Mutating a minibinder against FliT

The target was the flagellar protein FliT from Pseudomonadaceae: MTEEKEKKELIPGSAALGMSHWQCIDLMERAEDTLESVISSLTYLIHQERQKAQPDAALIAEWEALDDVVFNLDHSGLLDADVETYQRVISTYQQRNKELNEVVNRYMAAAKD

The starting design was a minibinder of 67 residues: NEAVERLAELIERNAGKDPPLSEKFAKKLELVLKHADEASPAEVEAMVEKFQRRFRRQLRRAARRRQ

Here is the predicted structure of the unmutated complex.
């Protein structure tokens, strides 16, 4: 028991979940995929709002604040994260992405008109 | 194999521009190579090519934010 605990996990917490090394790599990439989807949505929305005759500055500031948080996580904020952190990032930002996609759809529909 | 060399060179060439980002991708590449025998050569190549695309994109985003 004590000797087995000295084995290093690829990601802290992965051995307890029976994850293969490749599953760990996939988890890290899923987290980054999720964050990059949010960034992509925000990039579109900020650009579209700025193009309006009367842009909503408070809305842009809100989106820019979220973009800053997500950018820093994506860039280097998860470098030494554990499995729980990757999973929390995925679940949190998948939900955020759903919310942003509804807004994106409204902006895209308005642009067609 | 060629994908690995291309990414390693890209990381090295850009290490001065964004050291934390270059460190992240060096670690990602090391993890894939350490466990490459758990995947097919095609799967390894595809993952490394994905890393290269992501690294270039993240470099561009970081550069724009510095302006």
């Amino acid at each position: 028991m004590t000797e087995e605990k000295e084995k290093k996990e690829l990601i802290p917490g992965s051995a307890a979940l029976g994850m293969s090394h490749w599953q760990c790599i996939d988890l890290m990439e899923r987290a980054e995929d999720t964050l990059e989807s949010v960034i992509s949505s925000l990039t579109y929305l900020i650009h579209q709002e700025r193009q309006k005759a009367q842009p909503d500055a408070a809305l842009i500031a809100e989106w820019e604040a979220l973009d800053d948080v997500v950018f820093n996580l994506d860039h280097s904020g998860l470098l030494d994260a554990d499995v729980e952190t990757y999973q929390r990032v995925i679940s949190t930002y998948q939900q955020r992405n759903k919310e942003l996609n509804e807004v994106v759809n409204r902006y895209m529909a308005a642009a067609k008109d | 194999n060629e994908a690995v060399e291309r990414l390693a060179e890209l990381i090295e060439r850009n290490a001065g521009k964004d050291p934390p980002l270059s460190e992240k991708f060096a670690k990602k590449l090391e993890l894939v190579l350490k466990h490459a025998d758990e995947a097919s050569p095609a799967e390894v190549e595809a993952m490394v090519e994905k890393f290269q695309r992501r690294f270039r994109r993240q470099l561009r985003r970081a550069a724009r934010r510095r302006q």

Every structure and binding outcome here comes from computation, and nothing was measured.

The first candidate combined K24L, V32P and R57I. In the starting design, which served as the parent, Lys24 formed a salt bridge with target Glu32 and hydrogen bonds to the backbone of target Asp74 and His75. Val32 rested on target Ile25, and Arg57 paired with target Glu36. The candidate was predicted to bind far worse. Its pose shifted, and Leu24 lay against target His75 with none of the lysine's polar bonds, although Pro32 and Ile57 both found packing partners. Losing the lysine's anchor or putting proline into the second helix could have been responsible.

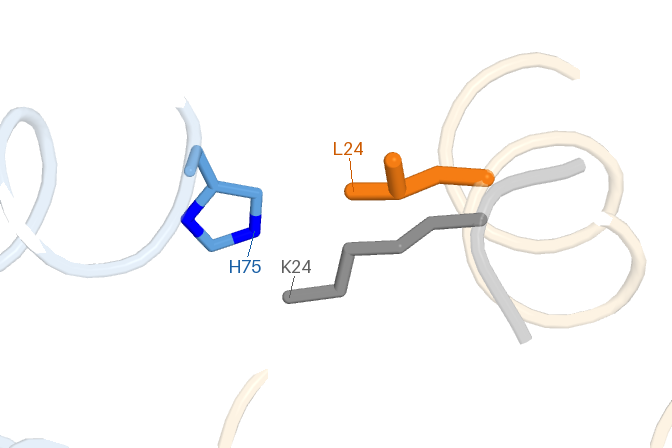
K24L near target His75, with the old binder laid onto the new pose, the old side chain in gray, the new one in orange and the target in blue. These views use one predicted model apiece and draw its polar contacts as dashes; only those that persist from model to model count as bonds in the text.

Next came L21A and Q58N. Leu21 had leaned on target His75, while Gln58 hydrogen bonded to target Glu32, Glu36 and Asp74. Predicted binding was about the same, and the parent stayed. Both shorter side chains only grazed the target, which suggested that neither original set of contacts was indispensable.

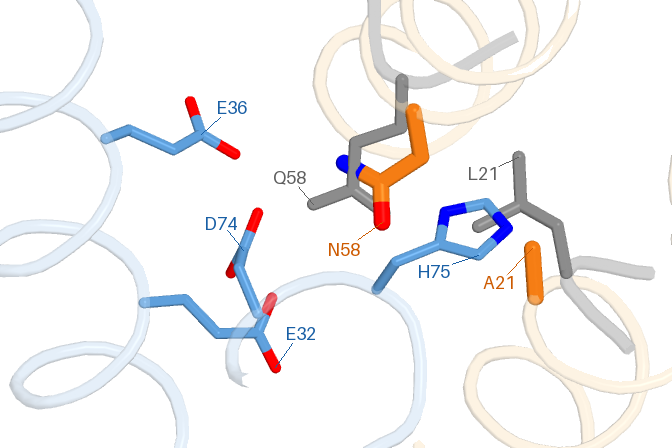
Q58N and L21A with target Glu32, Glu36, Asp74 and His75.

K28R and R54E altered residues facing an acidic stripe on a target helix. Lys28 had paired with target Glu29 and Glu32, and Arg54 with those as well as Asp33 and Glu36. The calculation showed no clear preference. Arg28 kept the bridge to target Glu32, but Glu54 put a negative charge beside target Glu29 and Glu32. Repulsion would have been expected, and the contacts did not explain the lack of a penalty.

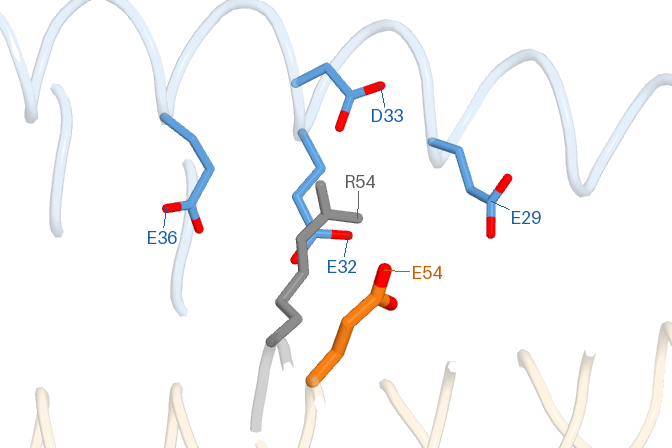
R54E with target Glu29, Glu32, Asp33 and Glu36.

Another candidate carried D18S, E38A and R54F. Asp18 had hydrogen bonded to target His75, Glu38 had brushed target His21 and Trp22, and Arg54 had bridged the acidic stripe. This set was strongly disfavored by the calculation. Ser18 and Ala38 made no lasting contact, and Phe54 hardly reached target Glu32 and Asp33. Since glutamate had been tolerated at 54, lost positive charge alone was an unlikely cause. A bulky, nonpolar ring may have suited the carboxylates poorly, though the other mutations could also have mattered.

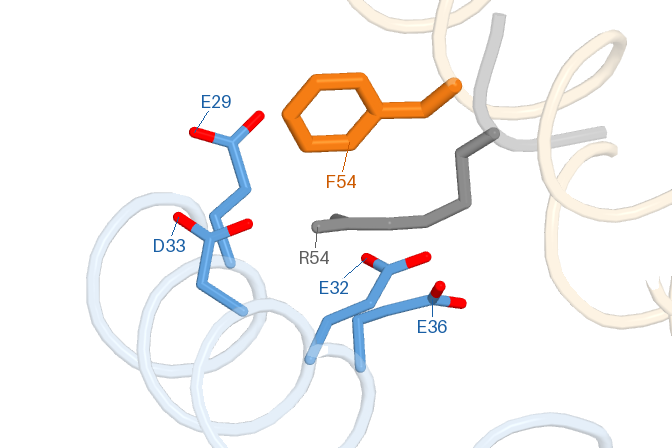
R54F with target Glu29, Glu32, Asp33 and Glu36.

E43S and R57V followed. Glu43 had only skimmed target Trp22, and Arg57 had its salt bridge to target Glu36. Predicted binding hardly moved. Ser43 and Val57 made just glancing contact with the same partners, so that bridge appeared dispensable, and its loss was probably not the main problem in the first candidate.

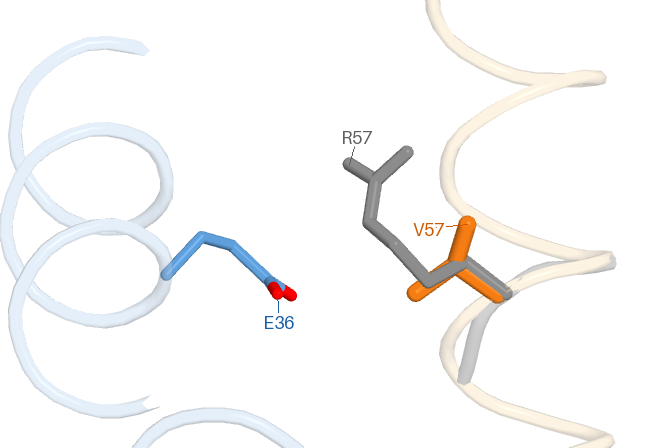
R57V with target Glu36.

D18S then appeared with F51K. In the parent, Asp18 touched target His75 and Phe51 packed against target Glu29. The pair was predicted to bind worse. Ser18 held a hydrogen bond to target His75 this time, and Lys51 formed a salt bridge with target Glu29. Position 51 may have needed a hydrophobic side chain more than a complementary charge, but the serine's share of the loss was unknown.

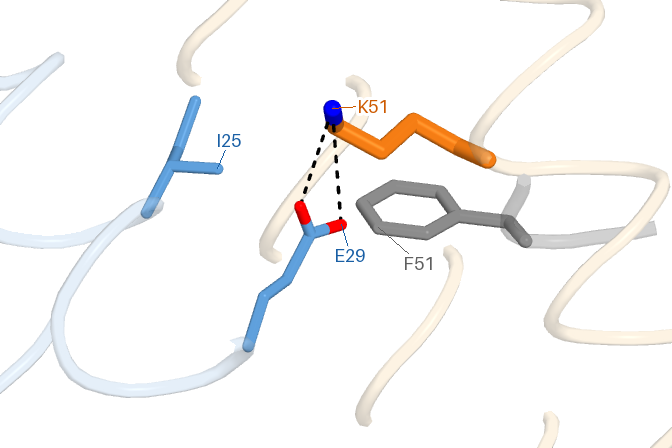
F51K with target Ile25 and Glu29.

H35L and R54H made up the next candidate. His35 had packed on and hydrogen bonded to target His21, and Arg54 lay along the acidic stripe. The calculation rated it about level with the parent. Leu35 spread across target His21, Trp22 and Ile25, while His54 hydrogen bonded to target Glu32, Glu36 and Asp74. Both seemed reasonable substitutes, one offering nonpolar packing and the other a small hydrogen bond donor.

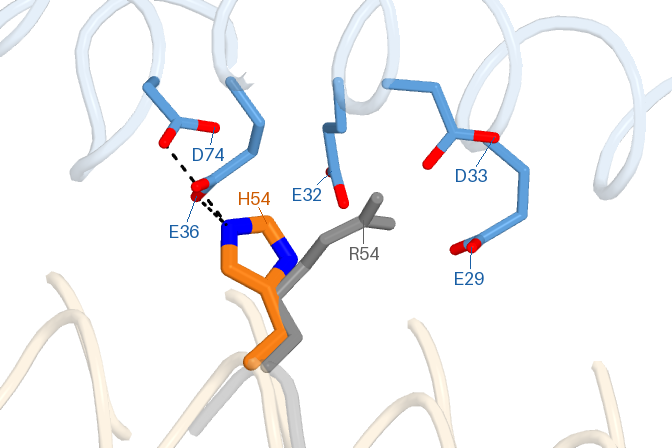
R54H with target Glu29, Glu32, Asp33, Glu36 and Asp74.

A15R and E43Q lay outside the main contact area. Ala15, in the first helix, had no steady partner on the target, and Glu43 only brushed target Trp22. This candidate was predicted to bind better and became the parent. Neither new residue held a contact with the target, leaving the gain without a direct explanation. Both made the binder more positive, which might have helped near such an acidic surface.

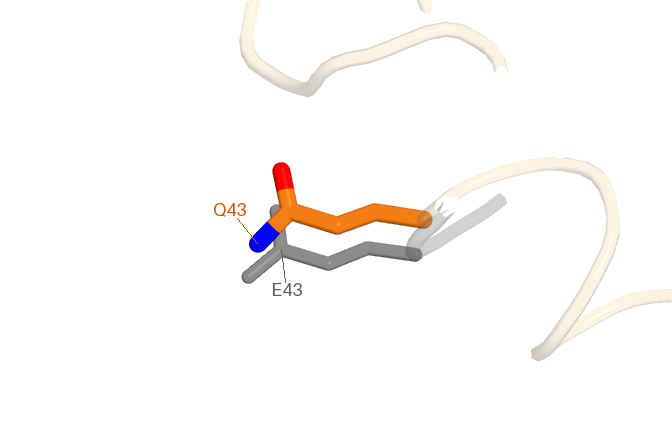
E43Q, with no target residue close enough to be drawn.

On that background, R54Y was paired with Q58N. Arg54 had bridged the acidic stripe, and Gln58 had hydrogen bonded to target Glu32, Glu36 and Asp74. The calculation disfavored the pair. Tyr54 packed on target Glu32 and Glu36 and hydrogen bonded to Asp33, while Asn58 kept only its bond to target Glu36. Q58N had been tolerated earlier, so a large aromatic ring at 54 was again a suspect, as was weakening both neighboring positions at once.

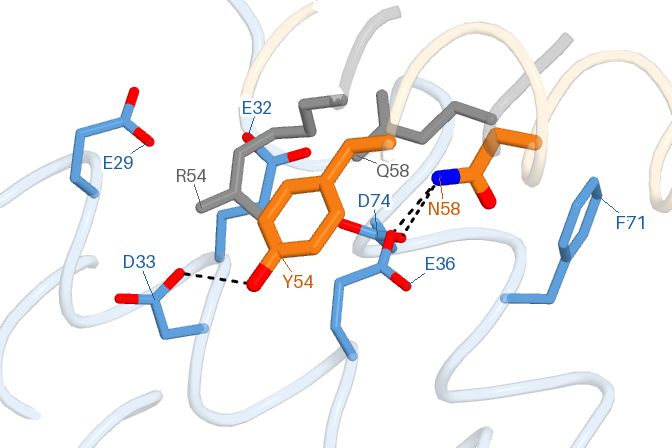
R54Y and Q58N with target Glu29, Glu32, Asp33, Glu36, Phe71 and Asp74.

D18E, P20K and K27Y changed the region around the start of the second helix. Asp18 had bonded to target His75, Pro20 had grazed target His75 and Ser76, and Lys27 had touched target Leu79 and paired with Asp80. Predicted binding was essentially unchanged. Glu18 and Lys20 had no steady partners, and Tyr27 retained only the packing on target Leu79. This edge of the interface apparently contributed little.

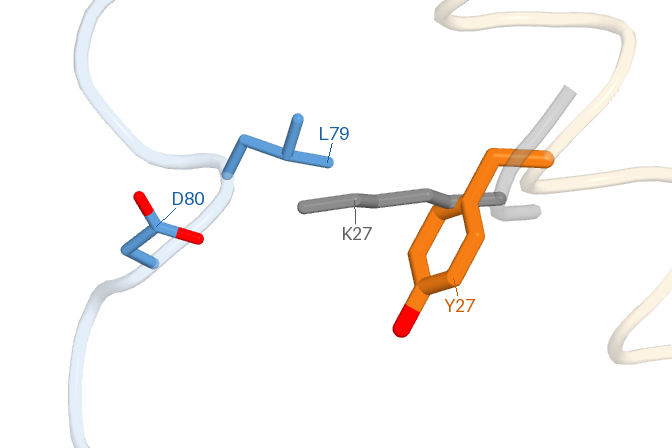
K27Y with target Leu79 and Asp80.

Near the binder's C terminus came R61K and R65Q. In this parent, Arg61 paired with target Glu36 and packed on Ile39 and Phe71. Arg65 bridged target Asp67 and Asp68 and also lay on Phe71. Binding was predicted to weaken. Both replacements still touched target Phe71, with Lys61 bridging to target Asp67 and Gln65 hydrogen bonding to it. Losing the charge at 65 beside the aspartates was a plausible cause, although the mutations were not separated.

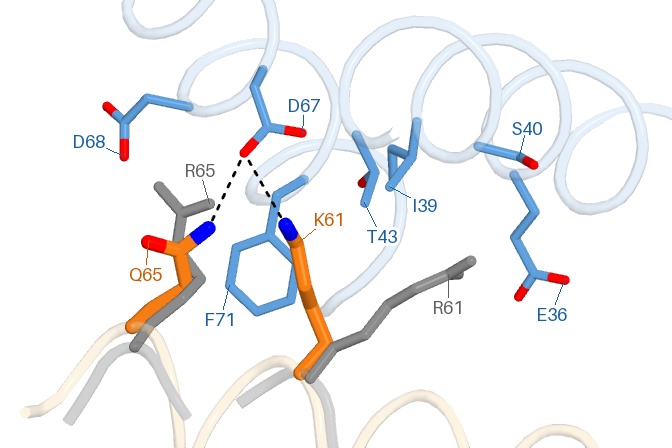
R61K and R65Q with target Glu36, Ile39, Ser40, Thr43, Asp67, Asp68 and Phe71.

The next candidate brought together D18N, H35Y and R61L. Asp18 had bonded to target His75, His35 to target His21, and Arg61 had spanned target Glu36, Ile39 and Phe71. The calculation favored it, making it the new parent. Asn18 left the interface, Tyr35 packed against target Leu10 and His21, and Leu61 rested on target Phe71. Elsewhere, binder Val44 gained contact with target Trp22. Better nonpolar packing at both ends of the site may have outweighed the lost polar bonds, though no single mutation could be credited.

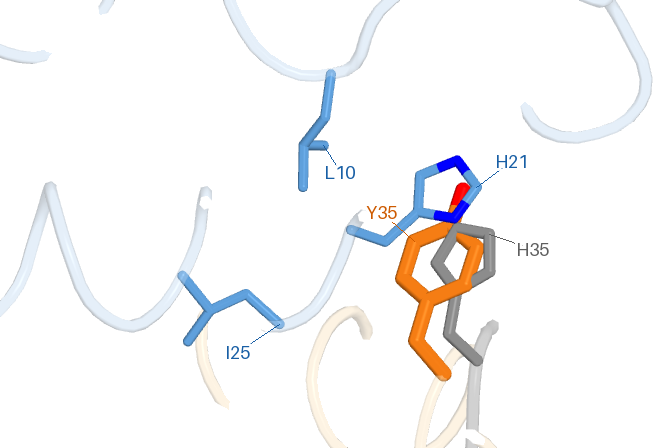
H35Y with target Leu10, His21 and Ile25.

Q58P and L61A were then made in the third helix. Gln58 had hydrogen bonded to target Glu32 and Asp74 and touched His75, while Leu61 covered target Phe71. The result was predicted to bind much worse. Neither new residue kept a steady contact, and binder Lys50 lost its bridge to target Asp33. Proline probably disturbed the helix, and alanine was likely too short to reach the phenylalanine ring.

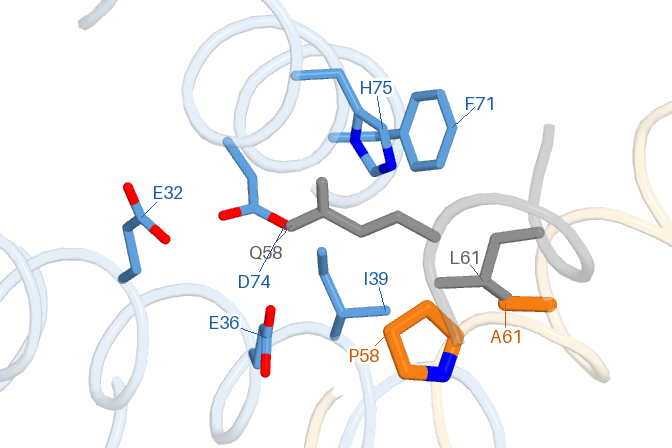
Q58P and L61A with target Glu32, Glu36, Ile39, Phe71, Asp74 and His75.

K28H, K50E and Q58L all faced acidic residues. Lys28 had paired with target Glu29 and Glu32, Lys50 with target Asp33, and Gln58 had bonded to target Glu32 and Asp74. Predicted binding fell sharply. His28 kept a hydrogen bond to target Glu32, Glu50 sat close to the like charge of target Asp33, and Leu58 packed on target Phe71 and Asp74 without hydrogen bonding. Binder Val32 also lost its hold on target Trp22 and Ile25. Giving up several polar matches together while adding repulsion probably cost more than the new packing returned.

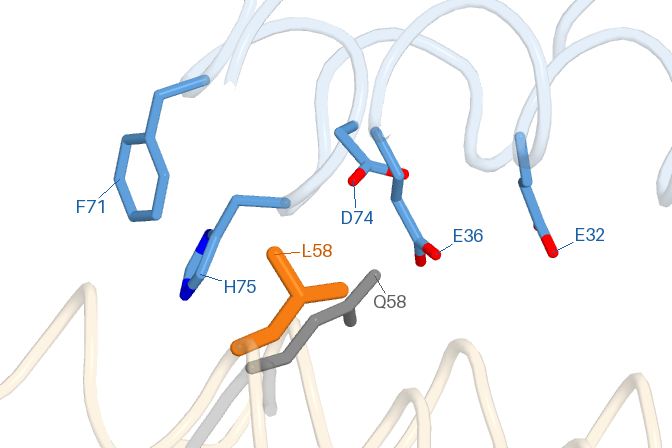
Q58L with target Glu32, Glu36, Phe71, Asp74 and His75.

E38R, F51K and R57K were tried together. In this parent, Glu38 hydrogen bonded to target His21 and the backbone of His21 and Trp22. Phe51 lay on target Glu29, and Arg57 packed on target Glu36 and bonded to Ser40. The calculation heavily disfavored the candidate. It produced no reliable binding pose, so new contacts could not be assigned. F51K and replacement of Glu38 had each appeared in an earlier disfavored candidate, making them likelier causes than the conservative change at 57. Added positive charge was evidently not enough.

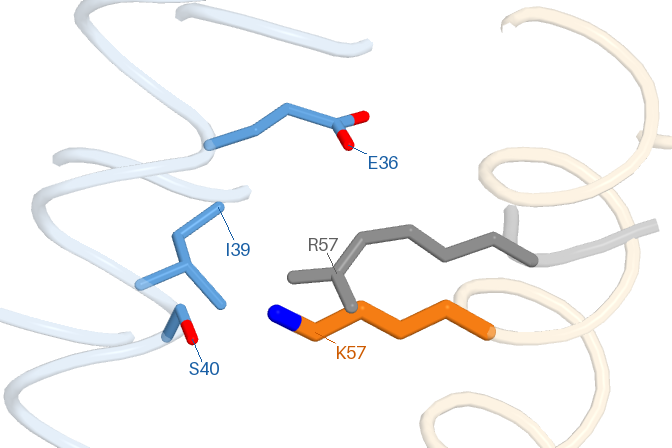
R57K with target Glu36, Ile39 and Ser40.

N1S, L31P and F51L formed another candidate. Asn1 had no steady target contact, Leu31 packed on target Leu10, and Phe51 on target Glu29. This one was predicted to bind better and replaced the parent. Ser1 stayed clear of the target, Pro31 touched target Leu10 and Ile25, and Leu51 preserved the packing on target Glu29. Binder Arg57 also regained a salt bridge to target Glu36. Leucine fitted the idea that 51 needed a hydrophobic residue. Proline usually strains a helix, but here its ring may have nestled usefully against the target, though its own effect was not isolated.

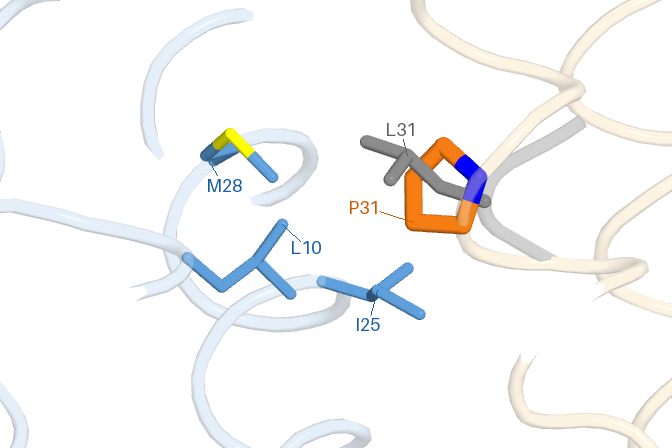
L31P with target Leu10, Ile25 and Met28.

That candidate was the best overall, with a confidently modelled interface, and it was predicted to bind far better than the start. It carried N1S, A15R, D18N, L31P, H35Y, E43Q, F51L and R61L.

Its sequence was: SEAVERLAELIERNRGKNPPLSEKFAKKLEPVLKYADEASPAQVEAMVEKLQRRFRRQLRLAARRRQ

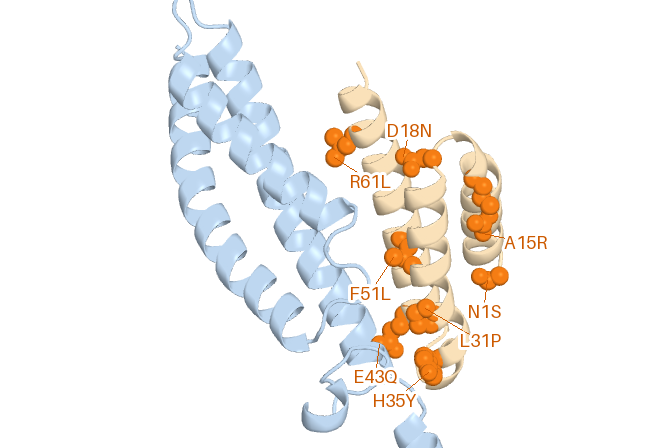
The final complex, with the target in pale blue, the binder in pale orange and the side chains that differ from the start as orange spheres.

The predictions favored a binder with nonpolar packing on either side of a charged center. On one side, binder Pro31, Val32, Tyr35, Ala39, Val44 and Met47 covered the patch formed by target Leu10, His21, Trp22 and Ile25, with binder Glu38 hydrogen bonding to His21. On the other, binder Leu61 lay on target Phe71, and binder Arg65 paired with target Asp67 and Asp68. In between, binder Lys24, Lys28, Lys50, Arg54, Arg57 and Gln58 supplied positive charges and hydrogen bond donors to target Glu29, Glu32, Asp33, Glu36 and Asp74, while position 51 did best as a hydrophobic residue. Some of these salt bridges, notably at 54 and 57, could be lost with little predicted cost.

The calculation disfavored candidates with phenylalanine or tyrosine at 54, lysine at 51, glutamate at 50, proline at 32 or 58, leucine at 58, serine at 18 or alanine at 61, and those that gave up Lys24, Glu38 or Arg65. Each of these changes came with other mutations, so they were reasons for caution rather than firm rules.